# Reading a nanobody interface on a Sel1 repeat protein

The target, a Sel1 repeat family protein from Halieaceae: MKITTELSQGIRAFNKRHYEEAFRLLEPLAEAGELRAQLILARLYYAGNGVEKSDSRYHYWLQKSADSGDKSSRARVKKLHRQGKLS

The starting binder, a nanobody: EVQLQASGGGLVQAGGSLRLSCAASGSISNIVYMAWYRQSPGKERELVAKSGTDNINYADSVKGRFTISNDAAKNTVDLQMNSLKPEDTAVYYCNAKVVRTVGGIVRVYDVWGQGTQVTVSS

This is the structural model for those sequences.
């Protein structure tokens, strides 16, 4: 499956630290279930890049990434559950 | 626009196999990912398998038995269903998430193929 122009542009913006642009491009794709967009949104909220830093929104997008099949995210979610940081 | 054509359903005994095929046409470069869903009588439509650019995800109930694959040359996404159980009986639907940008606004919408019946007898 070939990457869409929108996803490519969003990833490029993120890599160039154009975080507001990355968020605008990637948020609709993340909502639709696109894994790479979901991972980037999690990182944006974790660091407060282009958005206000938010642990709750970071956990939300991390969970969505785990639901989309990302093994690293699944492991991270399990760790947060053991620590009592997720419900 | 994107159009999806599903095929390959039928009647099979438990333990058997079927292969479903979904052909995409039109603006296929706008497809974010493709998926197979199913709906049993009295139940909501549920995800079976999802195939994106760099990830594949399966419902727990089909993991190890079903395989989703794509053929870029044919613009098809197939679902190989092995070790079929009566519980797999459902109408199966091919789905694509399609992106469209208008006036700088990125929107994503669903496209659905026609359902194909899979019936697994005991």
């Amino acid at each position: 499956m070939k990457i869409t122009t929108e996803l490519s542009q969003g990833i490029r913006a993120f890599n160039k630290r154009h975080y507001e642009e990355a968020f605008r491009l990637l948020e609709p794709l993340a909502e639709a279930g696109e894994l790479r967009a979901q991972l980037i949104l999690a990182r944006l909220y974790y660091a407060g890049n282009g958005v206000e830093k938010s642990d709750s929104r970071y956990h939300y997008w991390l969970q969505k990434s785990a639901d989309s099949g990302d093994k690293s995210s699944r492991a991270r979610v399990k760790k947060l559950h053991r620590q009592g940081k997720l419900s | 626009e994107v159009q999806l054509q599903a095929s390959g359903g039928g009647l099979v005994q438990a333990g058997g196999s079927l292969r479903l095929s979904c052909a995409a046409s039109g603006s296929i470069s706008n497809i974010v990912y493709m998926a197979w869903y199913r709906q049993s009588p009295g139940k909501e439509r549920e995800l079976v398998a999802k195939s994106g650019t760099d990830n594949i995800n399966y419902a727990d109930s089909v993991k190890g038995r079903f395989t989703i694959s794509n053929d870029a040359a044919k613009n098809t996404v197939d679902l190989q269903m092995n070790s079929l159980k009566p519980e797999d009986t459902a109408v199966y639907y091919c789905n694509a998430k399609v992106v469209r940008t208008v006036g700088g606004i990125v929107r994503v919408y669903d496209v659905w193929g026609q359902g194909t019946q899979v019936t697994v007898s005991s």

The site is largely helical and includes the target's N-terminus, the stretch from Arg24 to Arg36, and Asp67 to Gly69. Numbering runs sequentially along each chain, with no antibody scheme. All structures here, and all judgments of whether binding rises, falls or holds, are computed rather than measured. Each variant mutates the parent sequence, the best binder so far, and is compared with it.

## 1. Valine 99 to arginine

Val99 in CDR3 rests against the target's Thr4, Glu6 and Leu29. What happens with a positive charge here?

Result: The variant is predicted to bind far worse, and no reliable complex emerges. Arginine could pair with a glutamate, but it is probably too long and polar for the space beside the target's Leu29.

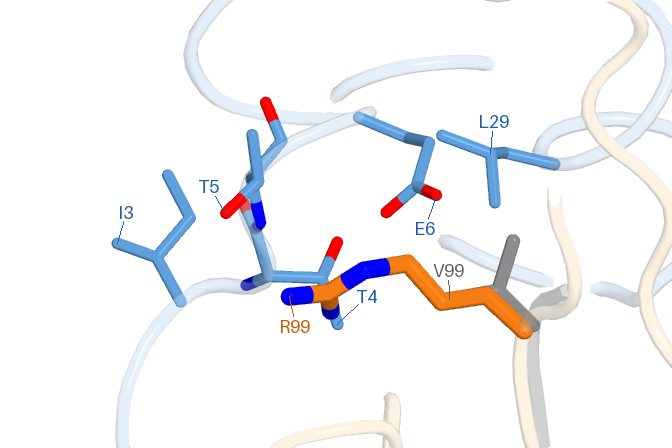
Valine 99 to arginine, overlaid on the parent's pose near Thr4, Glu6 and Leu29, with the old side chain gray, the new one orange and target residues blue. Throughout, dashed lines are the polar contacts of just the one model drawn; the description keeps to bonds found in a majority of the models.

## 2. Tyrosine 33 to arginine

Tyr33 in CDR1 hydrogen-bonds to the backbone of the target's Ala32 and lies against its Gly33. How does arginine compare?

Result: Predicted binding is far worse, with no dependable pose. A long, charged side chain may be hard to accommodate so near the target's backbone.

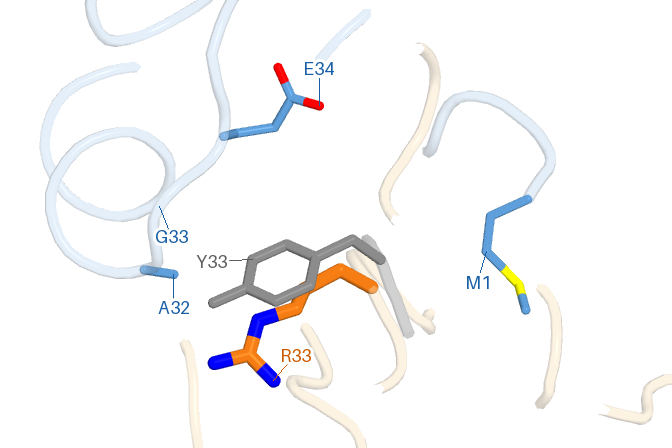
Tyrosine 33 to arginine, beside the target's Ala32, Gly33 and Glu34.

## 3. Tyrosine 33 to serine

The same tyrosine, with its contacts to the target's Ala32 and Gly33, now becomes a small polar residue. What follows?

Result: This variant is predicted to bind better and becomes the parent sequence. Ser33 only grazes the target's Met1, and the binder's Lys50 loses its hydrogen bond to target Ser68. However, the binder's Gly52 gains a backbone hydrogen bond with Met1, while its Thr53 meets target Leu7 and bonds to Glu34. Removing bulk seems to let CDR2 settle against the target.

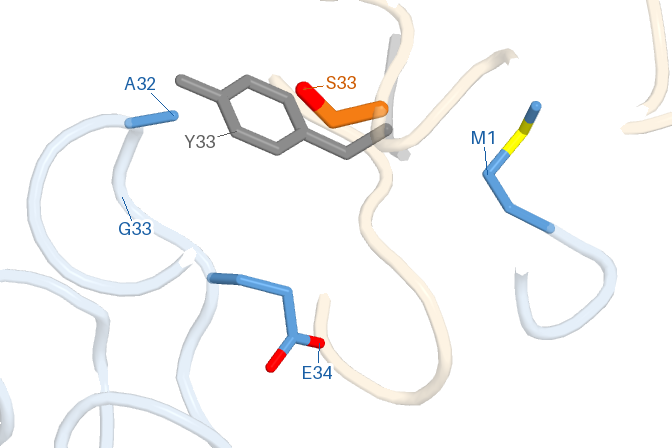
Tyrosine 33 to serine, with the target's Met1, Ala32, Gly33 and Glu34.

## 4. Valine 32 to leucine

Val32 in CDR1 leans on the target's Glu34. What does one more carbon do?

Result: Leucine is predicted to bind better and is carried forward. It keeps the Glu34 contact and reaches the target's Leu29, although the binder's Val99 lets go of target Thr4 and its Val108 of Leu29. The longer side chain probably covers this hydrophobic spot more effectively.

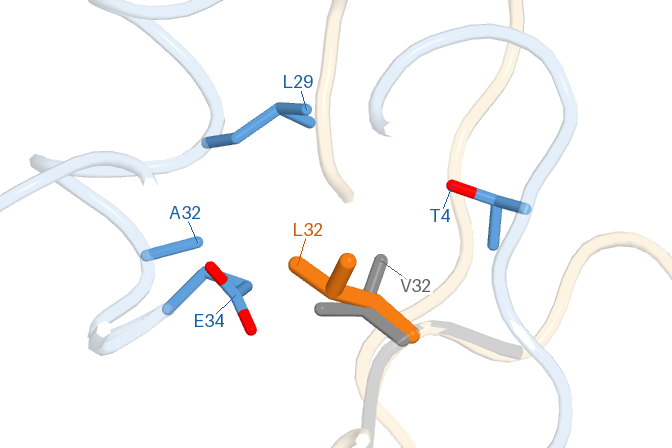
Valine 32 to leucine, among the target's Thr4, Leu29, Ala32 and Glu34.

## 5. Valine 108 to serine

Val108 in CDR3 sits against the target's Ala32. How does a smaller, polar side chain fare?

Result: The variant is expected to bind far worse and cannot be placed with confidence. A hydroxyl is likely a poor substitute for valine's methyl groups against a nonpolar surface.

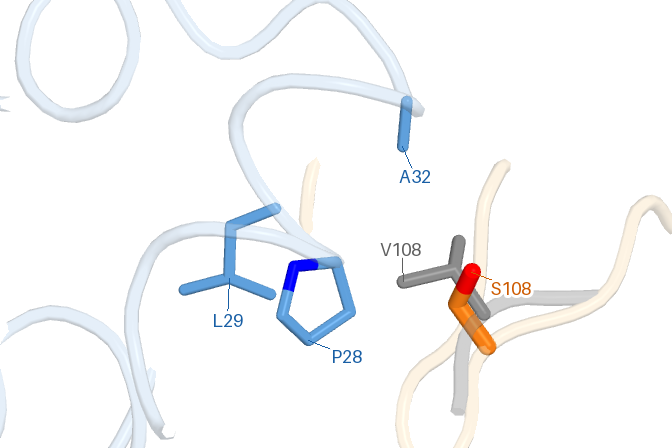
Valine 108 to serine, overlaid on the parent's pose near the target's Pro28, Leu29 and Ala32.

## 6. Isoleucine 31 to serine, serine 51 to asparagine

Ile31 in CDR1 packs against the target's Met1, which Ser51 in CDR2 only brushes. What do the two mutations do together?

Result: The pair is predicted to bind worse. Ser31 makes only faint contact with the target's Met1, Lys2 and Thr4, and Asn51 still just brushes Met1. Lost hydrophobic packing is a plausible cause, but neither mutation is tested alone.

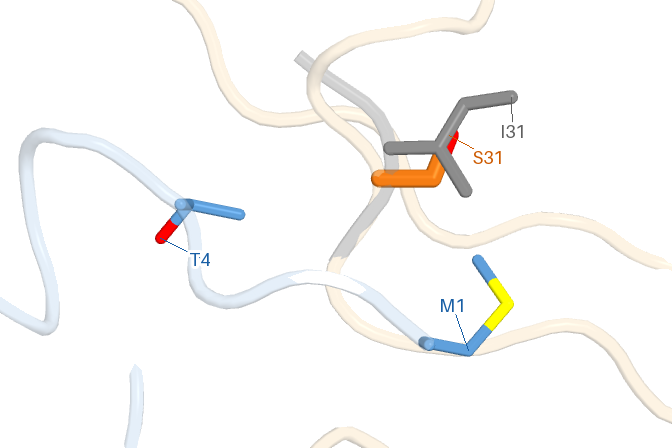
Isoleucine 31 to serine, next to the target's Met1 and Thr4.

## 7. Leucine 32 to threonine

The binder's Leu32 touches the target's Leu29 and Glu34. What if it is shorter and carries a hydroxyl?

Result: Far worse binding is predicted. Thr32 hydrogen-bonds to Glu34 but no longer reaches Leu29. The binder's Val108 regains Leu29, while its Ile31 loses target Met1. The new bond apparently cannot repay the lost nonpolar contact.

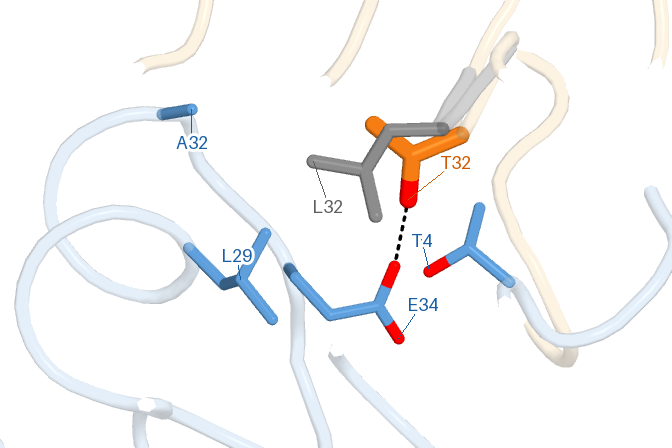
Leucine 32 to threonine, with the target's Leu29 and Glu34.

## 8. Aspartate 54 to valine

Asp54 in CDR2 packs and forms a salt bridge with the target's Arg36, but also lies near its like-charged Glu34. How does removing the charge play out?

Result: Valine is predicted to bind far worse. It still touches Arg36, but the salt bridge is gone. The binder's Asn55 and Asn57 also lose their hydrogen bonds to the target backbone, and its Ile31 leaves target Met1. Valine seems to give up an anchor while offering too little in exchange.

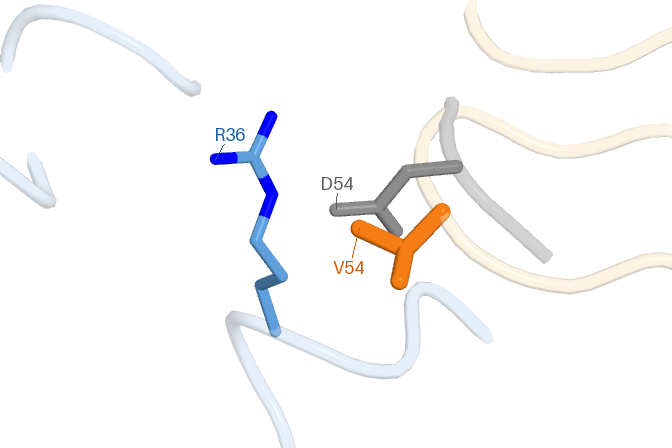
Aspartate 54 to valine, beside the target's Arg36.

## 9. Leucine 32 to valine, asparagine 57 to tyrosine

Leu32 contacts the target's Leu29 and Glu34, and Asn57 in CDR2 hydrogen-bonds to the backbone of its Asp67. Where does this combination land?

Result: It is predicted to bind far worse. Val32 keeps only Glu34 and Tyr57 scarcely meets Asp67, though the binder's Val99 regains target Thr4. Variant 4 suggests that the return to valine accounts for some of the loss; tyrosine's share is uncertain.

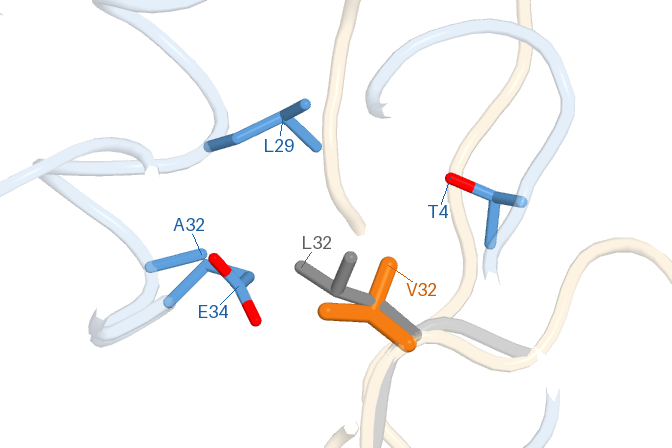
Leucine 32 to valine, near the target's Thr4, Leu29 and Glu34.

## 10. Leucine 32 to arginine, asparagine 55 to valine

Alongside Leu32 and its contacts with target Leu29 and Glu34, this variant changes Asn55 in CDR2, which touches the target's Leu35 and bonds to the backbone of its Ser68. What is the effect?

Result: The model expects far worse binding and finds no convincing pose. Arginine brings charge to a hydrophobic contact, and valine's side chain cannot hydrogen-bond. Either or both could be responsible.

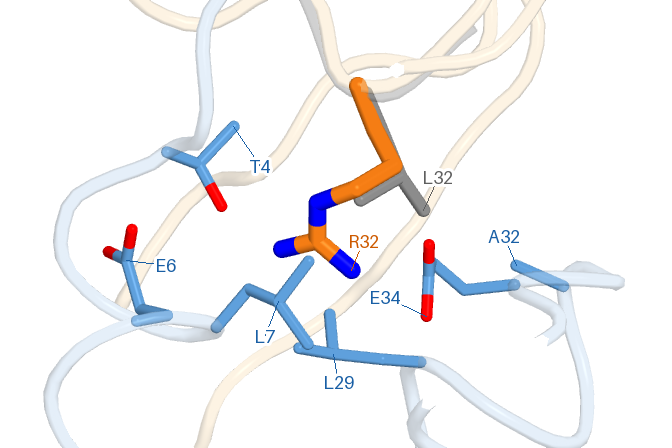
Leucine 32 to arginine, overlaid on the parent's pose near the target's Leu29, Ala32 and Glu34.

## 11. Threonine 101 to tyrosine

Thr101 in CDR3 hydrogen-bonds to the target's Glu6. How does a hydroxyl on a ring compare?

Result: Tyrosine is predicted to bind far worse, leaving the complex uncertain. Its hydroxyl sits much farther from the backbone, so it probably cannot reproduce threonine's bond.

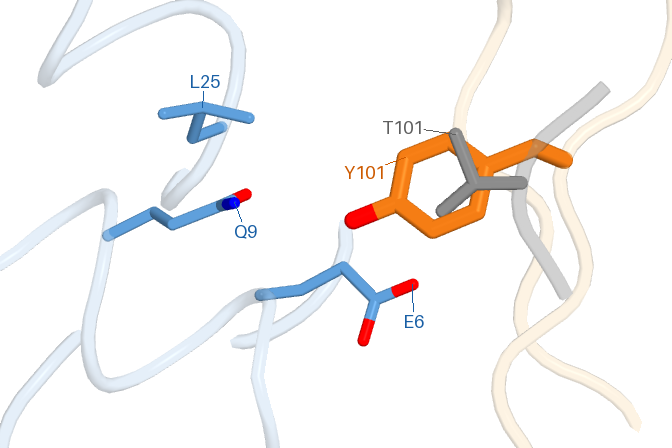
Threonine 101 to tyrosine, overlaid on the parent's pose near the target's Glu6, Gln9 and Leu25.

## 12. Leucine 32 to phenylalanine

What happens when an aromatic ring takes Leu32's place against the target's Leu29 and Glu34?

Result: The variant is predicted to bind worse. Phe32 keeps both contacts and adds the target's Ala32, while the binder's Val99 and Val106 pick up target Thr4 and Leu25, respectively. These contacts do not explain the decline; the rigid ring may simply fit less comfortably.

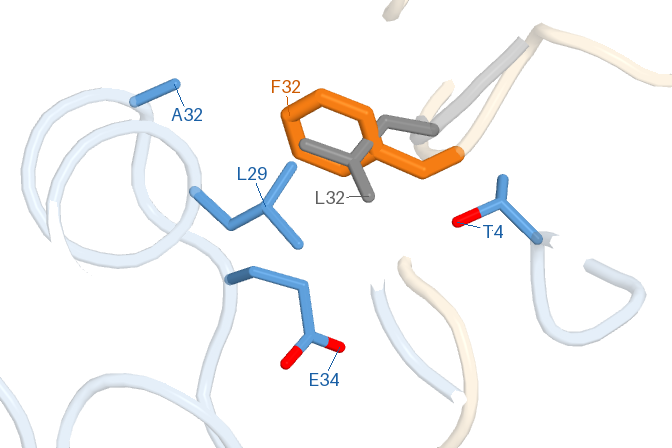
Leucine 32 to phenylalanine, with the target's Leu29, Ala32 and Glu34.

## 13. Valine 106 to tryptophan

Val106 in CDR3 lies against the target's Glu6 and Pro28. What does a much larger side chain do here?

Result: Binding is predicted to be far worse, and no trustworthy pose is found. The indole ring is probably too bulky to sit between CDR3 and the target's helices.

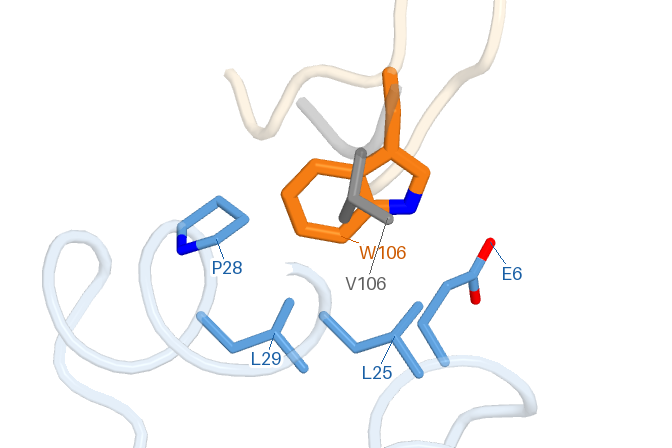
Valine 106 to tryptophan, overlaid on the parent's pose near the target's Glu6, Leu25 and Pro28.

## 14. Serine 51 to arginine

Ser51 in CDR2 makes only slight contact with the target's Met1. What comes of lengthening and charging it?

Result: The variant is predicted to bind about as well as the parent sequence, which stays in place. Arg51 packs against Met1, and the binder's Asp54 is no longer close to target Glu34. Both look helpful, so the contacts leave the lack of gain unexplained.

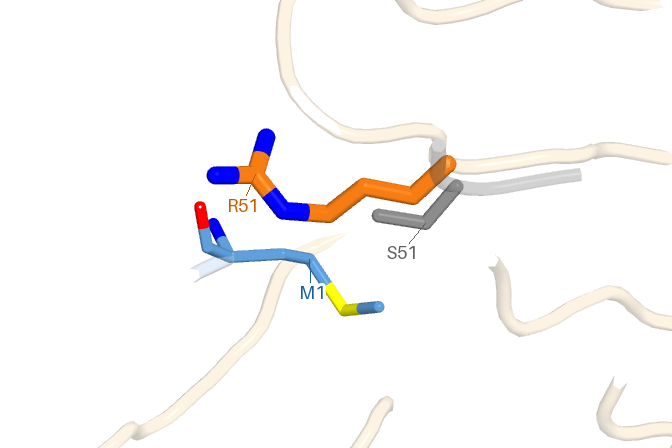
Serine 51 to arginine, beside the target's Met1.

## 15. Leucine 32 to isoleucine

Leu32, against the target's Leu29 and Glu34, becomes its isomer. How much does branching matter?

Result: Isoleucine is predicted to bind worse. It leaves both partners for the target's Thr4, which the binder's Val99 also touches again. In CDR2, Thr53 loses target Leu7 and Asp54 loses its packing with Arg36. Like valine and threonine, isoleucine branches next to the backbone and misses Leu29, so shape appears to matter as well as size.

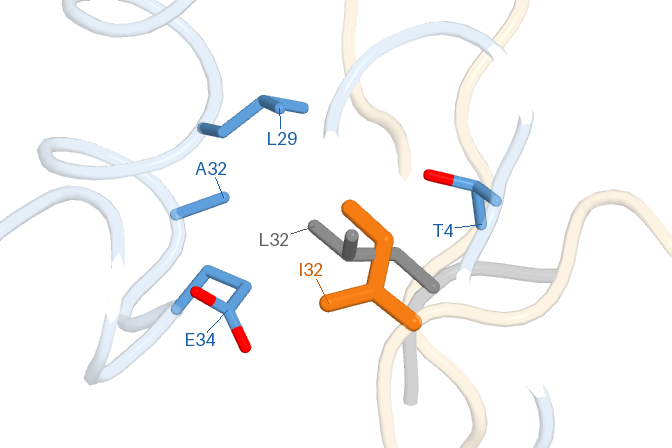
Leucine 32 to isoleucine, with the target's Thr4, Leu29 and Glu34.

## 16. Threonine 53 to histidine, lysine 97 to arginine

Thr53 in CDR2 touches the target's Ile3 and Leu7 and bonds to its Glu34. Lys97 in CDR3 rests on the target's Ala32. What if both grow?

Result: Together they are predicted to bind far worse, without a credible pose. Histidine may disturb threonine's contacts, or arginine's broad tip may crowd Ala32. The two effects cannot be separated.

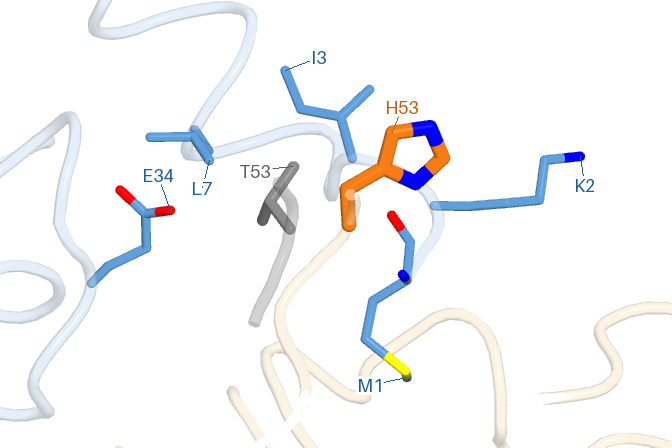
Threonine 53 to histidine, overlaid on the parent's pose near the target's Ile3, Leu7 and Glu34.

## 17. Asparagine 57 to leucine

The binder's Asn57 hydrogen-bonds to the backbone of the target's Asp67. How does a nonpolar residue of similar size do?

Result: Predicted binding is essentially unchanged, and the mutation is not kept. Leu57 trades the bond for packing against the target's Ser68, and the binder's framework Lys63 is no longer near the like-charged target Arg74. That hydrogen bond appears replaceable.

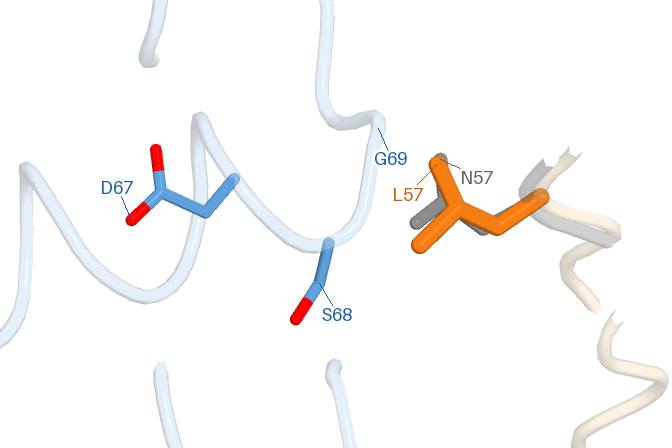
Asparagine 57 to leucine, by the target's Asp67, Ser68 and Gly69.

## 18. Threonine 53 to tyrosine, aspartate 54 to tyrosine

Thr53 contacts the target's Ile3, Leu7 and Glu34, and Asp54 forms the salt bridge with its Arg36, close to Glu34. What do two neighboring rings do in CDR2?

Result: The variant is predicted to bind better and becomes the parent sequence. Tyr53 lies along the target's Met1, Lys2 and Ile3, while Tyr54 covers its Leu7, Ile11 and Arg36. The binder's framework Asn70 gains a hydrogen bond to Met1's backbone as its Ile31 leaves that residue. Broader packing and relief of the repulsion with Glu34 plausibly outweigh the lost polar bonds. Tyr54 reaches hydrophobic residues that valine did not, but the credit belongs to the pair.

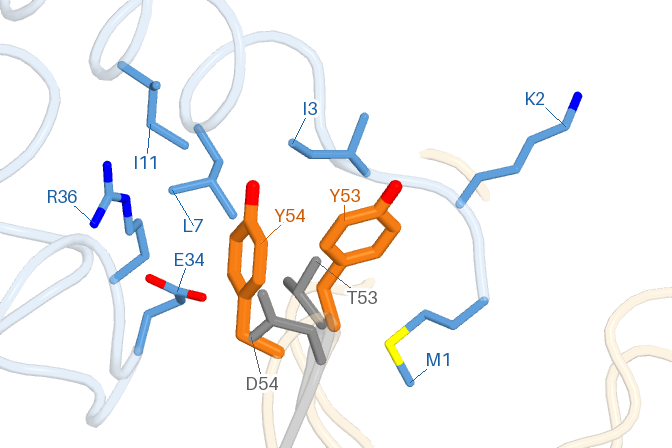
Threonine 53 and aspartate 54 to tyrosine, with the target's Met1, Lys2, Ile3, Leu7, Ile11 and Arg36.

## What this target wants

The best design overall carries valine 32 to leucine, tyrosine 33 to serine, threonine 53 to tyrosine and aspartate 54 to tyrosine. It has a confidently modelled interface and is predicted to bind far better than the starting nanobody.

Its sequence: EVQLQASGGGLVQAGGSLRLSCAASGSISNILSMAWYRQSPGKERELVAKSGYYNINYADSVKGRFTISNDAAKNTVDLQMNSLKPEDTAVYYCNAKVVRTVGGIVRVYDVWGQGTQVTVSS

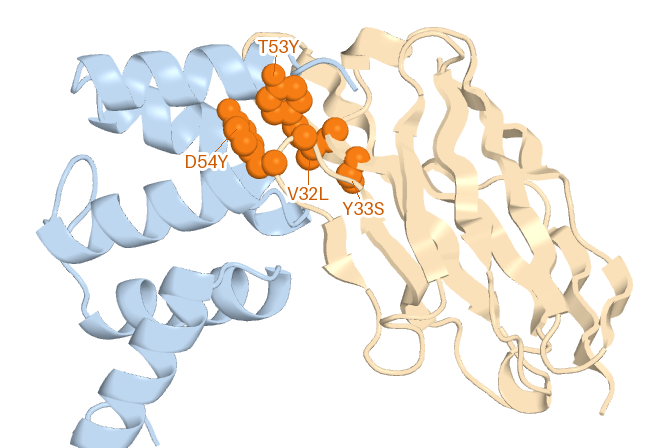
The final complex, with the target pale blue, the binder pale orange and side chains that differ from the start as orange spheres.

In CDR1, the predictions favor leucine at 32, reaching the target's Leu29, over shorter, beta-branched or aromatic alternatives. At 33 they favor a small serine over tyrosine or arginine.

In CDR2, they favor paired tyrosines at 53 and 54, spread over the target's N-terminus, Leu7, Ile11 and Arg36. The binder's Lys50 and Asn55 bond to the target backbone in the final model, though neither is tested alone. Position 51 tolerates arginine and position 57 leucine, without predicted gain.

In CDR3, they favor keeping compact side chains: valines at 99, 106 and 108 against the target's Glu6, Pro28, Leu29 and Ala32, and threonine at 101 to bond with Glu6. The changes to avoid are charge at 99, large rings at 101 or 106, a small polar residue at 108, and giving up the salt bridge at 54 without broader packing in return.